The target was a bacterial heme-binding protein.

Target sequence: MLTNVEAKNAMKAAIDEATKNNWKVVIAITDDAGRLVLLERMDGVQAGSINIAQGKARTSALFNRNSALFEEALKTRPALVTLGENMLQGGVPIFANGQIIGAIGVSGVTSAQDEQIAKAGVAAIKGADAPK

Starting nanobody (VHH), numbered sequentially along the chain: QVQLQESGGGLVQAGGSLRLSCAASGITLRGNVVAWYRQTPGKQRERIAIIYNGNVIRYVDSVKGRFTISRDDAKNTMYLQMNSLIPEDTAVYYCNLLFLGEDDVDEFWGRGTQVTVSS

This is the structural model for those sequences.
């Protein structure tokens, strides 16, 4: 299970990645069931990113995949939006020894930049598998 | 070729129970998302129970406490135990598998099985 200390370490790394690129984002970190553990809203980011970041994290936690998989799949299967999850790139699951322990979702810049920030957060968790 | 085959439907009196099975061939349930849907005439197909990849289970409110989704990965079969049935549960029930590959997502459906609950 993702601890609060691990989540704070991941949050710091994600904020550092966003800050060094002058990106303003919301970062959401969840447990393995998509329940919120931490949320950081940087000053100047649009308020709509609050729910979007959480949705990306929830998708990644529940489906054990980068949310980018679903954004790509929507191009040929738009009915997938009915799963009730946010299907946009920017969510990344956290695995430890092949087991899901949580996820990070980011919103506020381009989808690829959101994902870059999320991966930086995951990479900072000691004992977590490298993000794909 | 992938096939999902439902069984266990039929006619049952209100208050009764049924157990639906969905046997998969050509694809494994392990590692994929599985769900039960139902459809009544004139309505859209509705997802009523789901097992996500992390074994998180969710139900719609109308079946929570009465229906139980489960799967047996060794038998490559999932189930829906349906208790305390009411006439409003009358529908065609479909099993569904969402295949999550590395670079693709695919969706597979069974042919459906009729459940009819008489009052």
């Amino acid at each position: 299970m993702l601890t609060n200390v691990e989540a704070k370490n991941a949050m710091k790394a994600a904020i550092d990645e966003a800050t060094k690129n002058n990106w303003k984002v919301v970062i959401a970190i969840t447990d393995d069931a998509g329940r919120l553990v931490l949320l950081e809203r940087m000053d100047g980011v649009q308020a709509g990113s609050i729910n979007i970041a959480q949705g990306k994290a929830r998708t990644s936690a529940l489906f054990n995949r980068n949310s980018a998989l679903f954004e790509e799949a929507l191009k040929t299967r738009p009915a997938l939006v009915t799963l009730g999850e946010n299907m946009l790139q920017g969510g990344v699951p956290i695995f430890a020894n092949g087991q899901i322990i949580g996820a990070i979702g980011v919103s506020g810049v381009t989808s690829a930049q959101d994902e870059q920030i999320a991966k930086a957060g995951v990479a900072a968790i000691k004992g977590a598998d490298a993000p794909k | 070729q992938v096939q999902l085959q439902e069984s266990g439907g039929g006619l049952v009196q209100a208050g009764g129970s049924l157990r639906l099975s969905c046997a998969a061939s050509g694809i494994t349930l392990r590692g994929n998302v599985v769900a039960w849907y139902r459809q009544t005439p004139g309505k859209q197909r509705e997802r009523i129970a789901i097992i996500y990849n992390g074994n998180v289970i969710r139900y719609v409110d109308s079946v929570k406490g009465r229906f139980t989704i489960s799967r047996d990965d060794a038998k490559n079969t999932m189930y829906l135990q349906m208790n305390s049935l009411i006439p409003e549960d009358t529908a065609v029930y479909y099993c569904n598998l969402l295949f999550l590959g590395e670079d693709d997502v695919d969706e597979f459906w069974g042919r459906g099985t009729q459940v009819t609950v008489s009052s």

All structures here were generated computationally, and the effects on binding were predicted from them rather than measured.

The first mutant changed G to R at position 101, in the binder's CDR3, and was predicted to improve binding. Like the glycine, the arginine only grazed target R65 and L69, so its own contacts did not explain the gain. Elsewhere, binder R47 formed a salt bridge with target E85, binder Y52 packed against that same glutamate, and binder L100 reached target L69, while the salt bridge from binder D106 to target R77 was lost. The benefit may have been indirect, perhaps from a less flexible loop. This mutant became the template, the best design so far and the basis for further mutation.

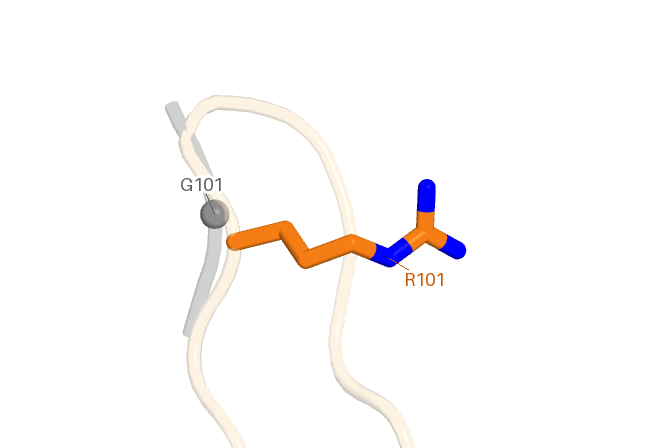
G to R at position 101, with the old residue in gray, the new one in orange and no target residue (otherwise blue) near enough to draw. In every panel, a dashed line is a polar contact in that particular model; the discussion ignores those that don't recur across predictions.

Changing L to Q at position 100 weakened predicted binding, and the template was kept. This CDR3 leucine had lain against target F63, R65, L69 and F70, with its backbone hydrogen-bonded to R65. Glutamine made only a hydrogen bond to the backbone of F63. A polar amide was probably a poor substitute on this largely hydrophobic patch, even though the salt bridge from binder D106 to target R77 returned.

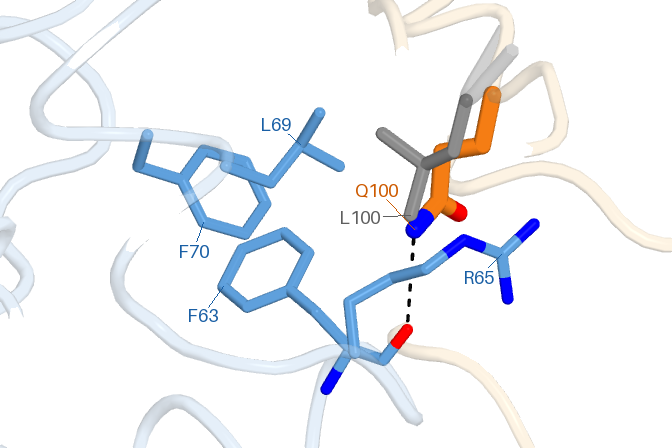
L to Q at position 100, with target F63, R65, L69 and F70.

L to P at position 98, also in CDR3, was predicted to be harmful and was not kept. Proline rested on target L83 as leucine had, but binder R47 and Y52 both lost their contacts with target E85. Proline restricts the backbone and lacks an amide hydrogen, so it may have disturbed the way neighboring residues met the target.

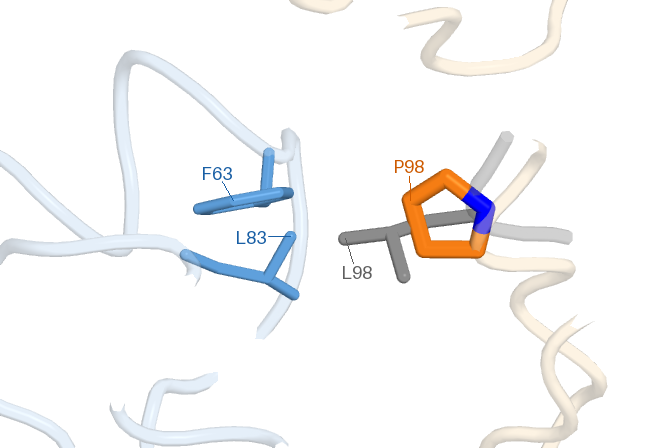
L to P at position 98, beside target F63 and L83.

A mutant combining G to T at position 54 with L to W at position 100 was predicted to impair binding severely. In CDR2, threonine packed against target L62, which glycine had only brushed. Tryptophan touched the same target residues as leucine but lost the backbone hydrogen bond to R65, and the backbone bond between binder N53 and target L62 also disappeared. This mutant alone could not show which mutation was responsible, and neither was kept.

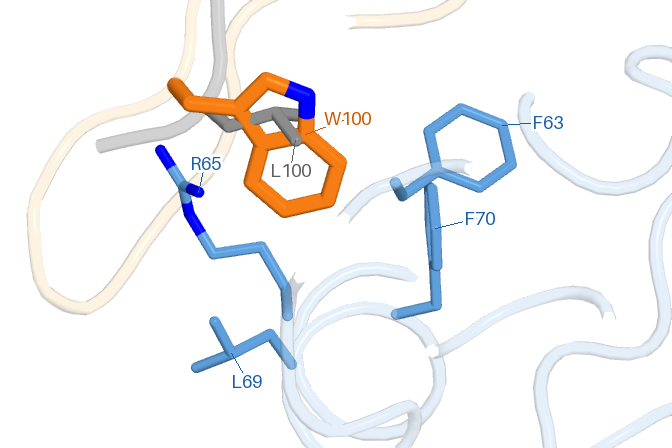
L to W at position 100, with target F63, R65, L69 and F70.

With Y to P at position 52 and R to N at position 101, predicted binding was far weaker, and both were discarded. In the template, the CDR2 tyrosine lay against target L62, F63 and E85 and hydrogen-bonded to E85. The mutant could not be placed reliably on the target, leaving no new contacts to compare. Losing the aromatic ring and its hydroxyl was a plausible cause, though the change at 101 may have contributed.

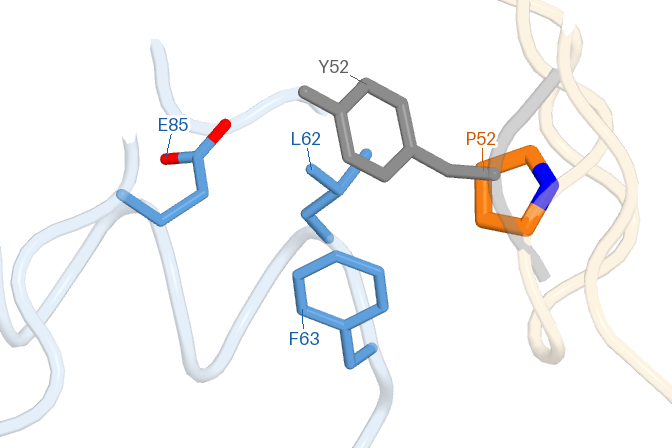
Y to P at position 52, with target L62, F63 and E85.

L to E at position 100 together with R to F at position 101 was predicted to be very harmful, so the template stood. Again there was no trustworthy model of the complex. A charged glutamate would be expected to fit poorly where leucine had met target F63, L69 and F70, but its effect could not be separated from that of replacing the arginine.

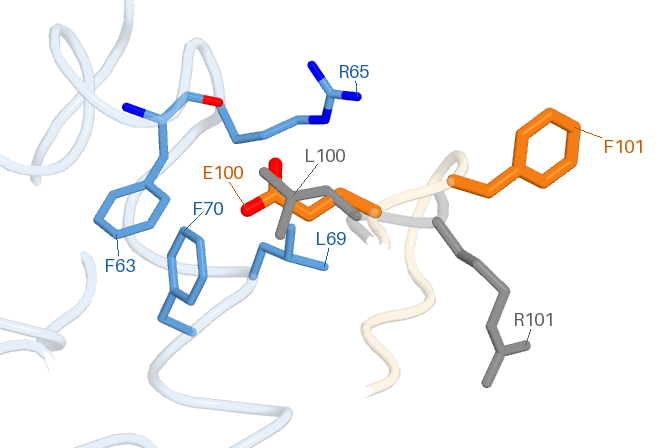
L to E at position 100 and R to F at position 101, with target F63, R65, L69 and F70.

On its own, L to W at position 100 made predicted binding far weaker and was rejected. Tryptophan still lay against target F63, R65 and F70, but the L69 contact and the backbone hydrogen bond to R65 were gone. Binder V105 also left target F70, and binder R58 lost its hydrogen bond to the backbone of target A33. Being hydrophobic was apparently not enough here, and the large ring may have displaced its neighbors. This mutation could account for the earlier result with threonine at 54, whose own effect remained unknown.

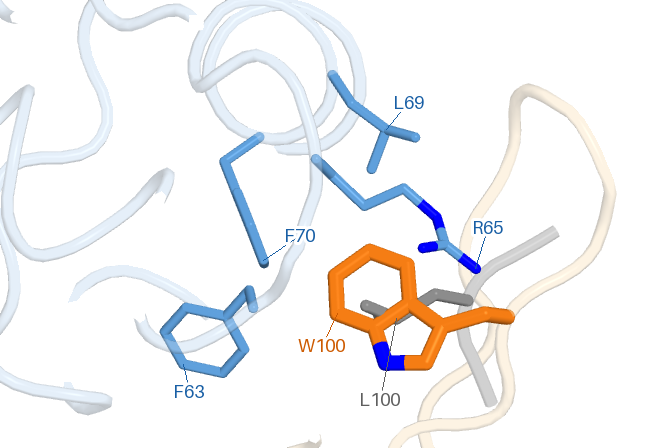
The single mutation L to W at position 100, among target F63, R65, L69 and F70.

Pairing Y to L at position 52 with L to K at position 98 was predicted to impair binding greatly, and neither was retained. No dependable binding arrangement emerged. The pair removed the tyrosine that had bonded to target E85 and put a charge where leucine had met hydrophobic target L83. Either could have caused the loss.

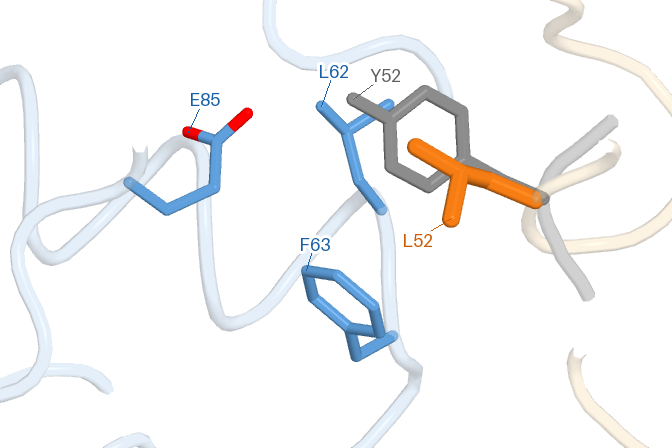
Y to L at position 52, with target L62, F63 and E85.

N to L at position 53 together with G to R at position 54 gave stronger predicted binding. Leucine kept the asparagine's packing against target F63 and N64, though not its backbone hydrogen bond with L62. Where glycine had hardly met the target, arginine hydrogen-bonded to N64 and the backbones of D32 and A61, and rested against target I100. Binder D106 regained its salt bridge with target R77, while binder L100 lost contact with target R65 and L69. Arginine's reach and ability to donate hydrogen bonds offered a likely explanation, but the pair did not isolate it. Both mutations entered the template.

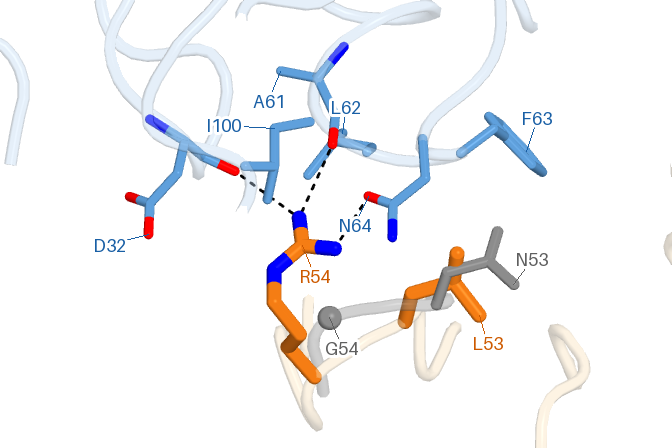
N to L at position 53 and G to R at position 54, with target D32, A61, L62, F63, N64 and I100.

D to Y at position 106, in CDR3, was predicted to be harmless but brought no clear gain, so it was not adopted. The aspartate's salt bridge with target R77 gave way to tyrosine packing against that residue. Aromatic rings can sit favorably against arginine, which may have made this an even exchange.

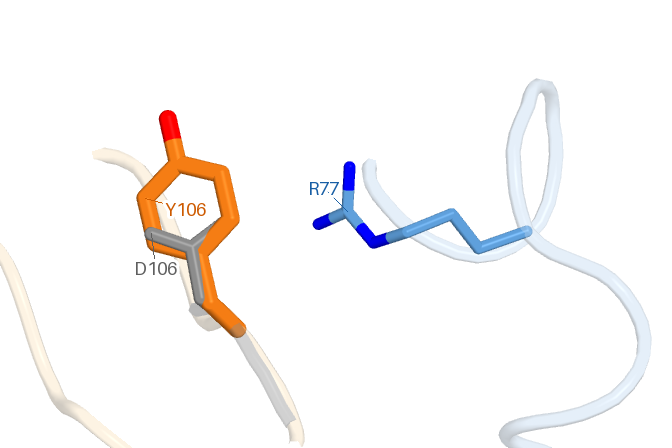
D to Y at position 106, beside target R77.

Predicted binding was weaker after L to D at position 53, and leucine stayed. Aspartate hydrogen-bonded to target N64 but gave up the packing against F63 and N64. Binder R54 gained a salt bridge with target D32, while binder D106 lost its own with target R77. The result suggested that covering F63 was worth more at this position than an added polar contact.

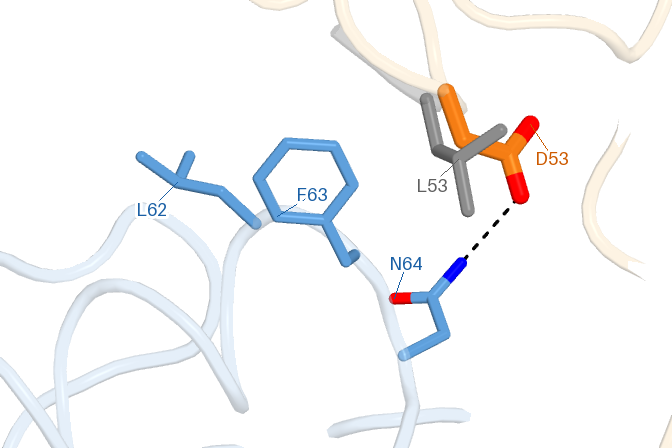
L to D at position 53, with target L62, F63 and N64.

The mutant carrying L to F at position 53 and R to I at position 54 was predicted to bind far more weakly and was set aside. Phenylalanine preserved the packing against target F63 and N64. Isoleucine merely leaned on target D32, losing the arginine's hydrogen bonds and its contact with target I100. Binder L100 recovered contacts with target R65 and F70, which apparently did not compensate.

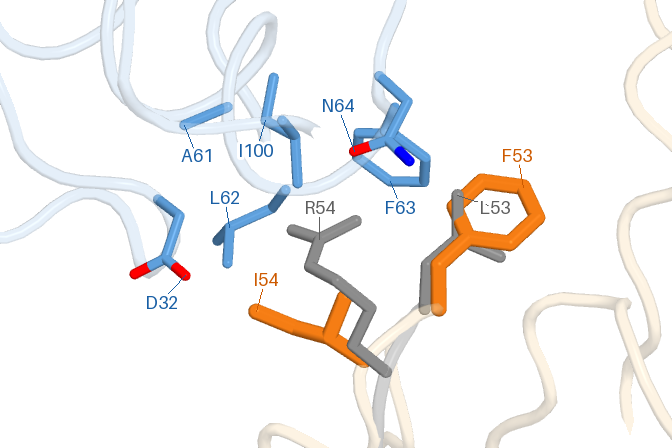
L to F at position 53 and R to I at position 54, with target D32, A61, L62, F63, N64 and I100.

Made alone, L to F at position 53 left predicted binding about the same, and the template was unchanged. Phenylalanine still covered target F63, although it no longer packed against N64, so either hydrophobic side chain seemed to serve. This pointed to the replacement of binder R54 as the main cause of the preceding loss, probably because an isoleucine side chain cannot form hydrogen bonds.

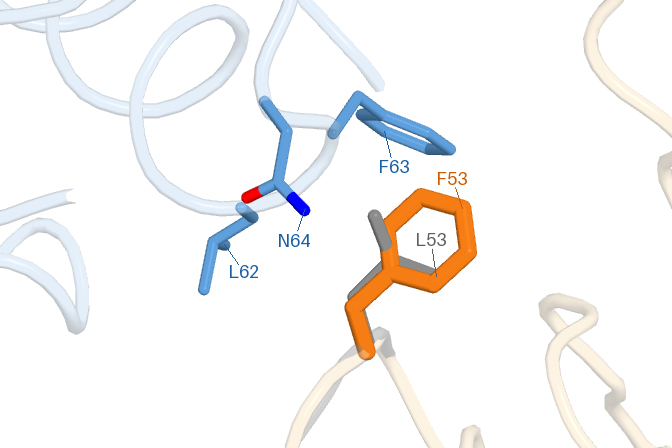
L to F at position 53, with target L62, F63 and N64.

L to G at position 100 combined with D to H at position 106 was predicted to impair binding and was dropped. Glycine made a backbone hydrogen bond to target R65 but had no side chain to cover F63. Histidine scarcely reached target R77, which lost its salt bridges with both positions 104 and 106 of the binder. The lost packing, the lost charge pairing or both may have been responsible.

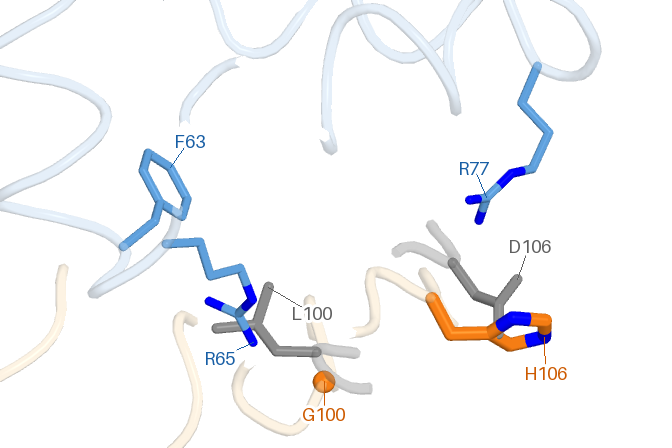
L to G at position 100 and D to H at position 106, with target F63, R65 and R77.

D to Q at position 103 was predicted to be neutral and was not carried forward. Both side chains at this CDR3 position only skimmed target L69, consistent with a peripheral site where the negative charge mattered little.

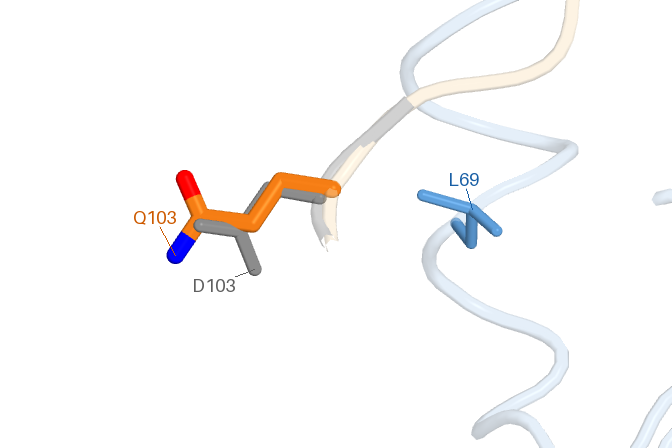
D to Q at position 103, near target L69.

E to A at position 107, in CDR3, was predicted to be helpful and joined the template. Glutamate had pressed against target L80, whereas alanine made only glancing contact with L80 and L83. Next to it, binder D106 added packing against target R77. Removing a carboxylate from a hydrophobic surface may have lowered the cost of shedding water, or the smaller residue may have let the loop settle.

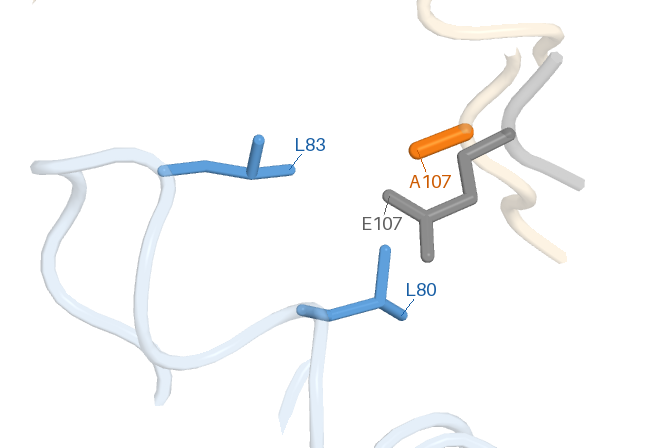
E to A at position 107, with target L80 and L83.

Changing L to I at position 29, in CDR1, made little difference to predicted binding, and leucine was retained. Neither residue was in consistent contact with the target. Binder R58 came close to the target's own R58, but this meeting of positive charges carried no evident penalty.

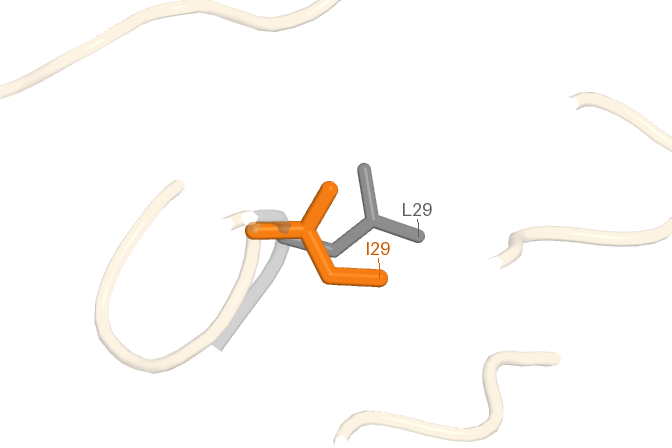
L to I at position 29, with no target residue near enough to draw.

R to S at position 30 with V to I at position 56 was predicted to be harmless, and the template remained as it was. Position 30, in CDR1, had no lasting target contact with either side chain. In CDR2, isoleucine lay against target A33 and L62 just as valine had, suggesting room for a slightly larger hydrophobic residue.

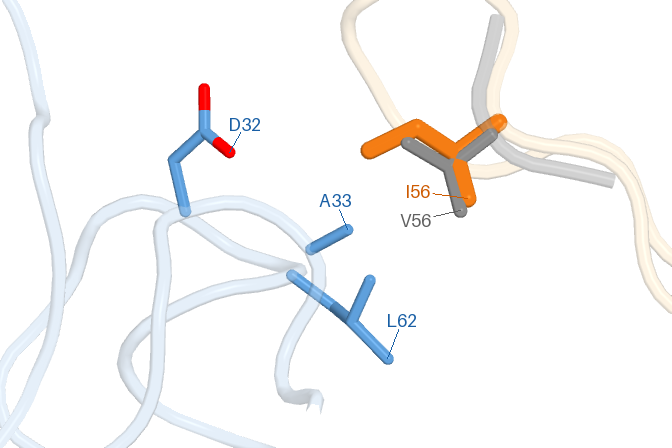
V to I at position 56, with target D32, A33 and L62.

The best design overall carried N to L at position 53, G to R at position 54, G to R at position 101 and E to A at position 107. Its predicted binding was far stronger than that of the starting nanobody, and its interface was modelled with confidence.

Final sequence: QVQLQESGGGLVQAGGSLRLSCAASGITLRGNVVAWYRQTPGKQRERIAIIYLRNVIRYVDSVKGRFTISRDDAKNTMYLQMNSLIPEDTAVYYCNLLFLREDDVDAFWGRGTQVTVSS

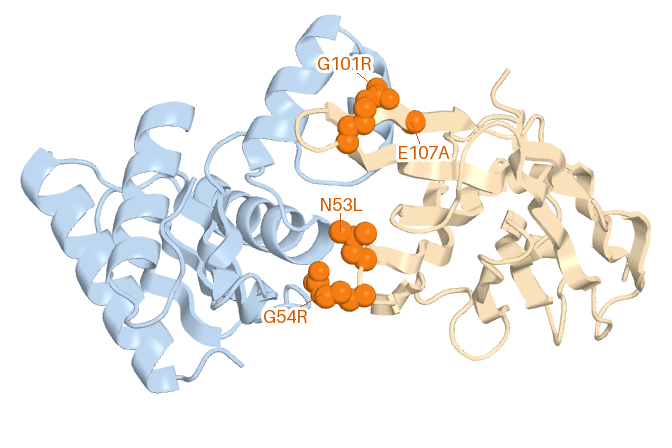
The whole final complex, with the target in pale blue, the binder in pale orange and the side chains that differ from the start as orange spheres.

Overall, the predictions favored hydrophobic cover for target F63, supplied by binder V33, Y52, L53, L98 and L100. Leucine and phenylalanine both served at 53, and leucine was the best residue tried at 100. Around this center, valine or isoleucine at 56 met target A33 and L62, binder V105 met target F70, and binder L98 and W109 met target L83.

Among polar contacts, the predictions favored a long hydrogen-bond donor, arginine, at 54 to reach target D32, A61 and N64. The best design also held target E85 with binder Y52 and R47, and target R77 with binder D104 and D106, although tyrosine did as well at 106. Arginine was preferred to glycine at 101, where the final backbone bonded to target R65, and alanine to glutamate at 107, beside target L80.

The predictions argued against glutamine or bulky tryptophan at 100, aspartate at 53, isoleucine at 54 and proline at 98. Replacing Y52, putting lysine at 98, or putting glutamate or glycine at 100 also looked unfavorable, though each was tested only alongside another mutation.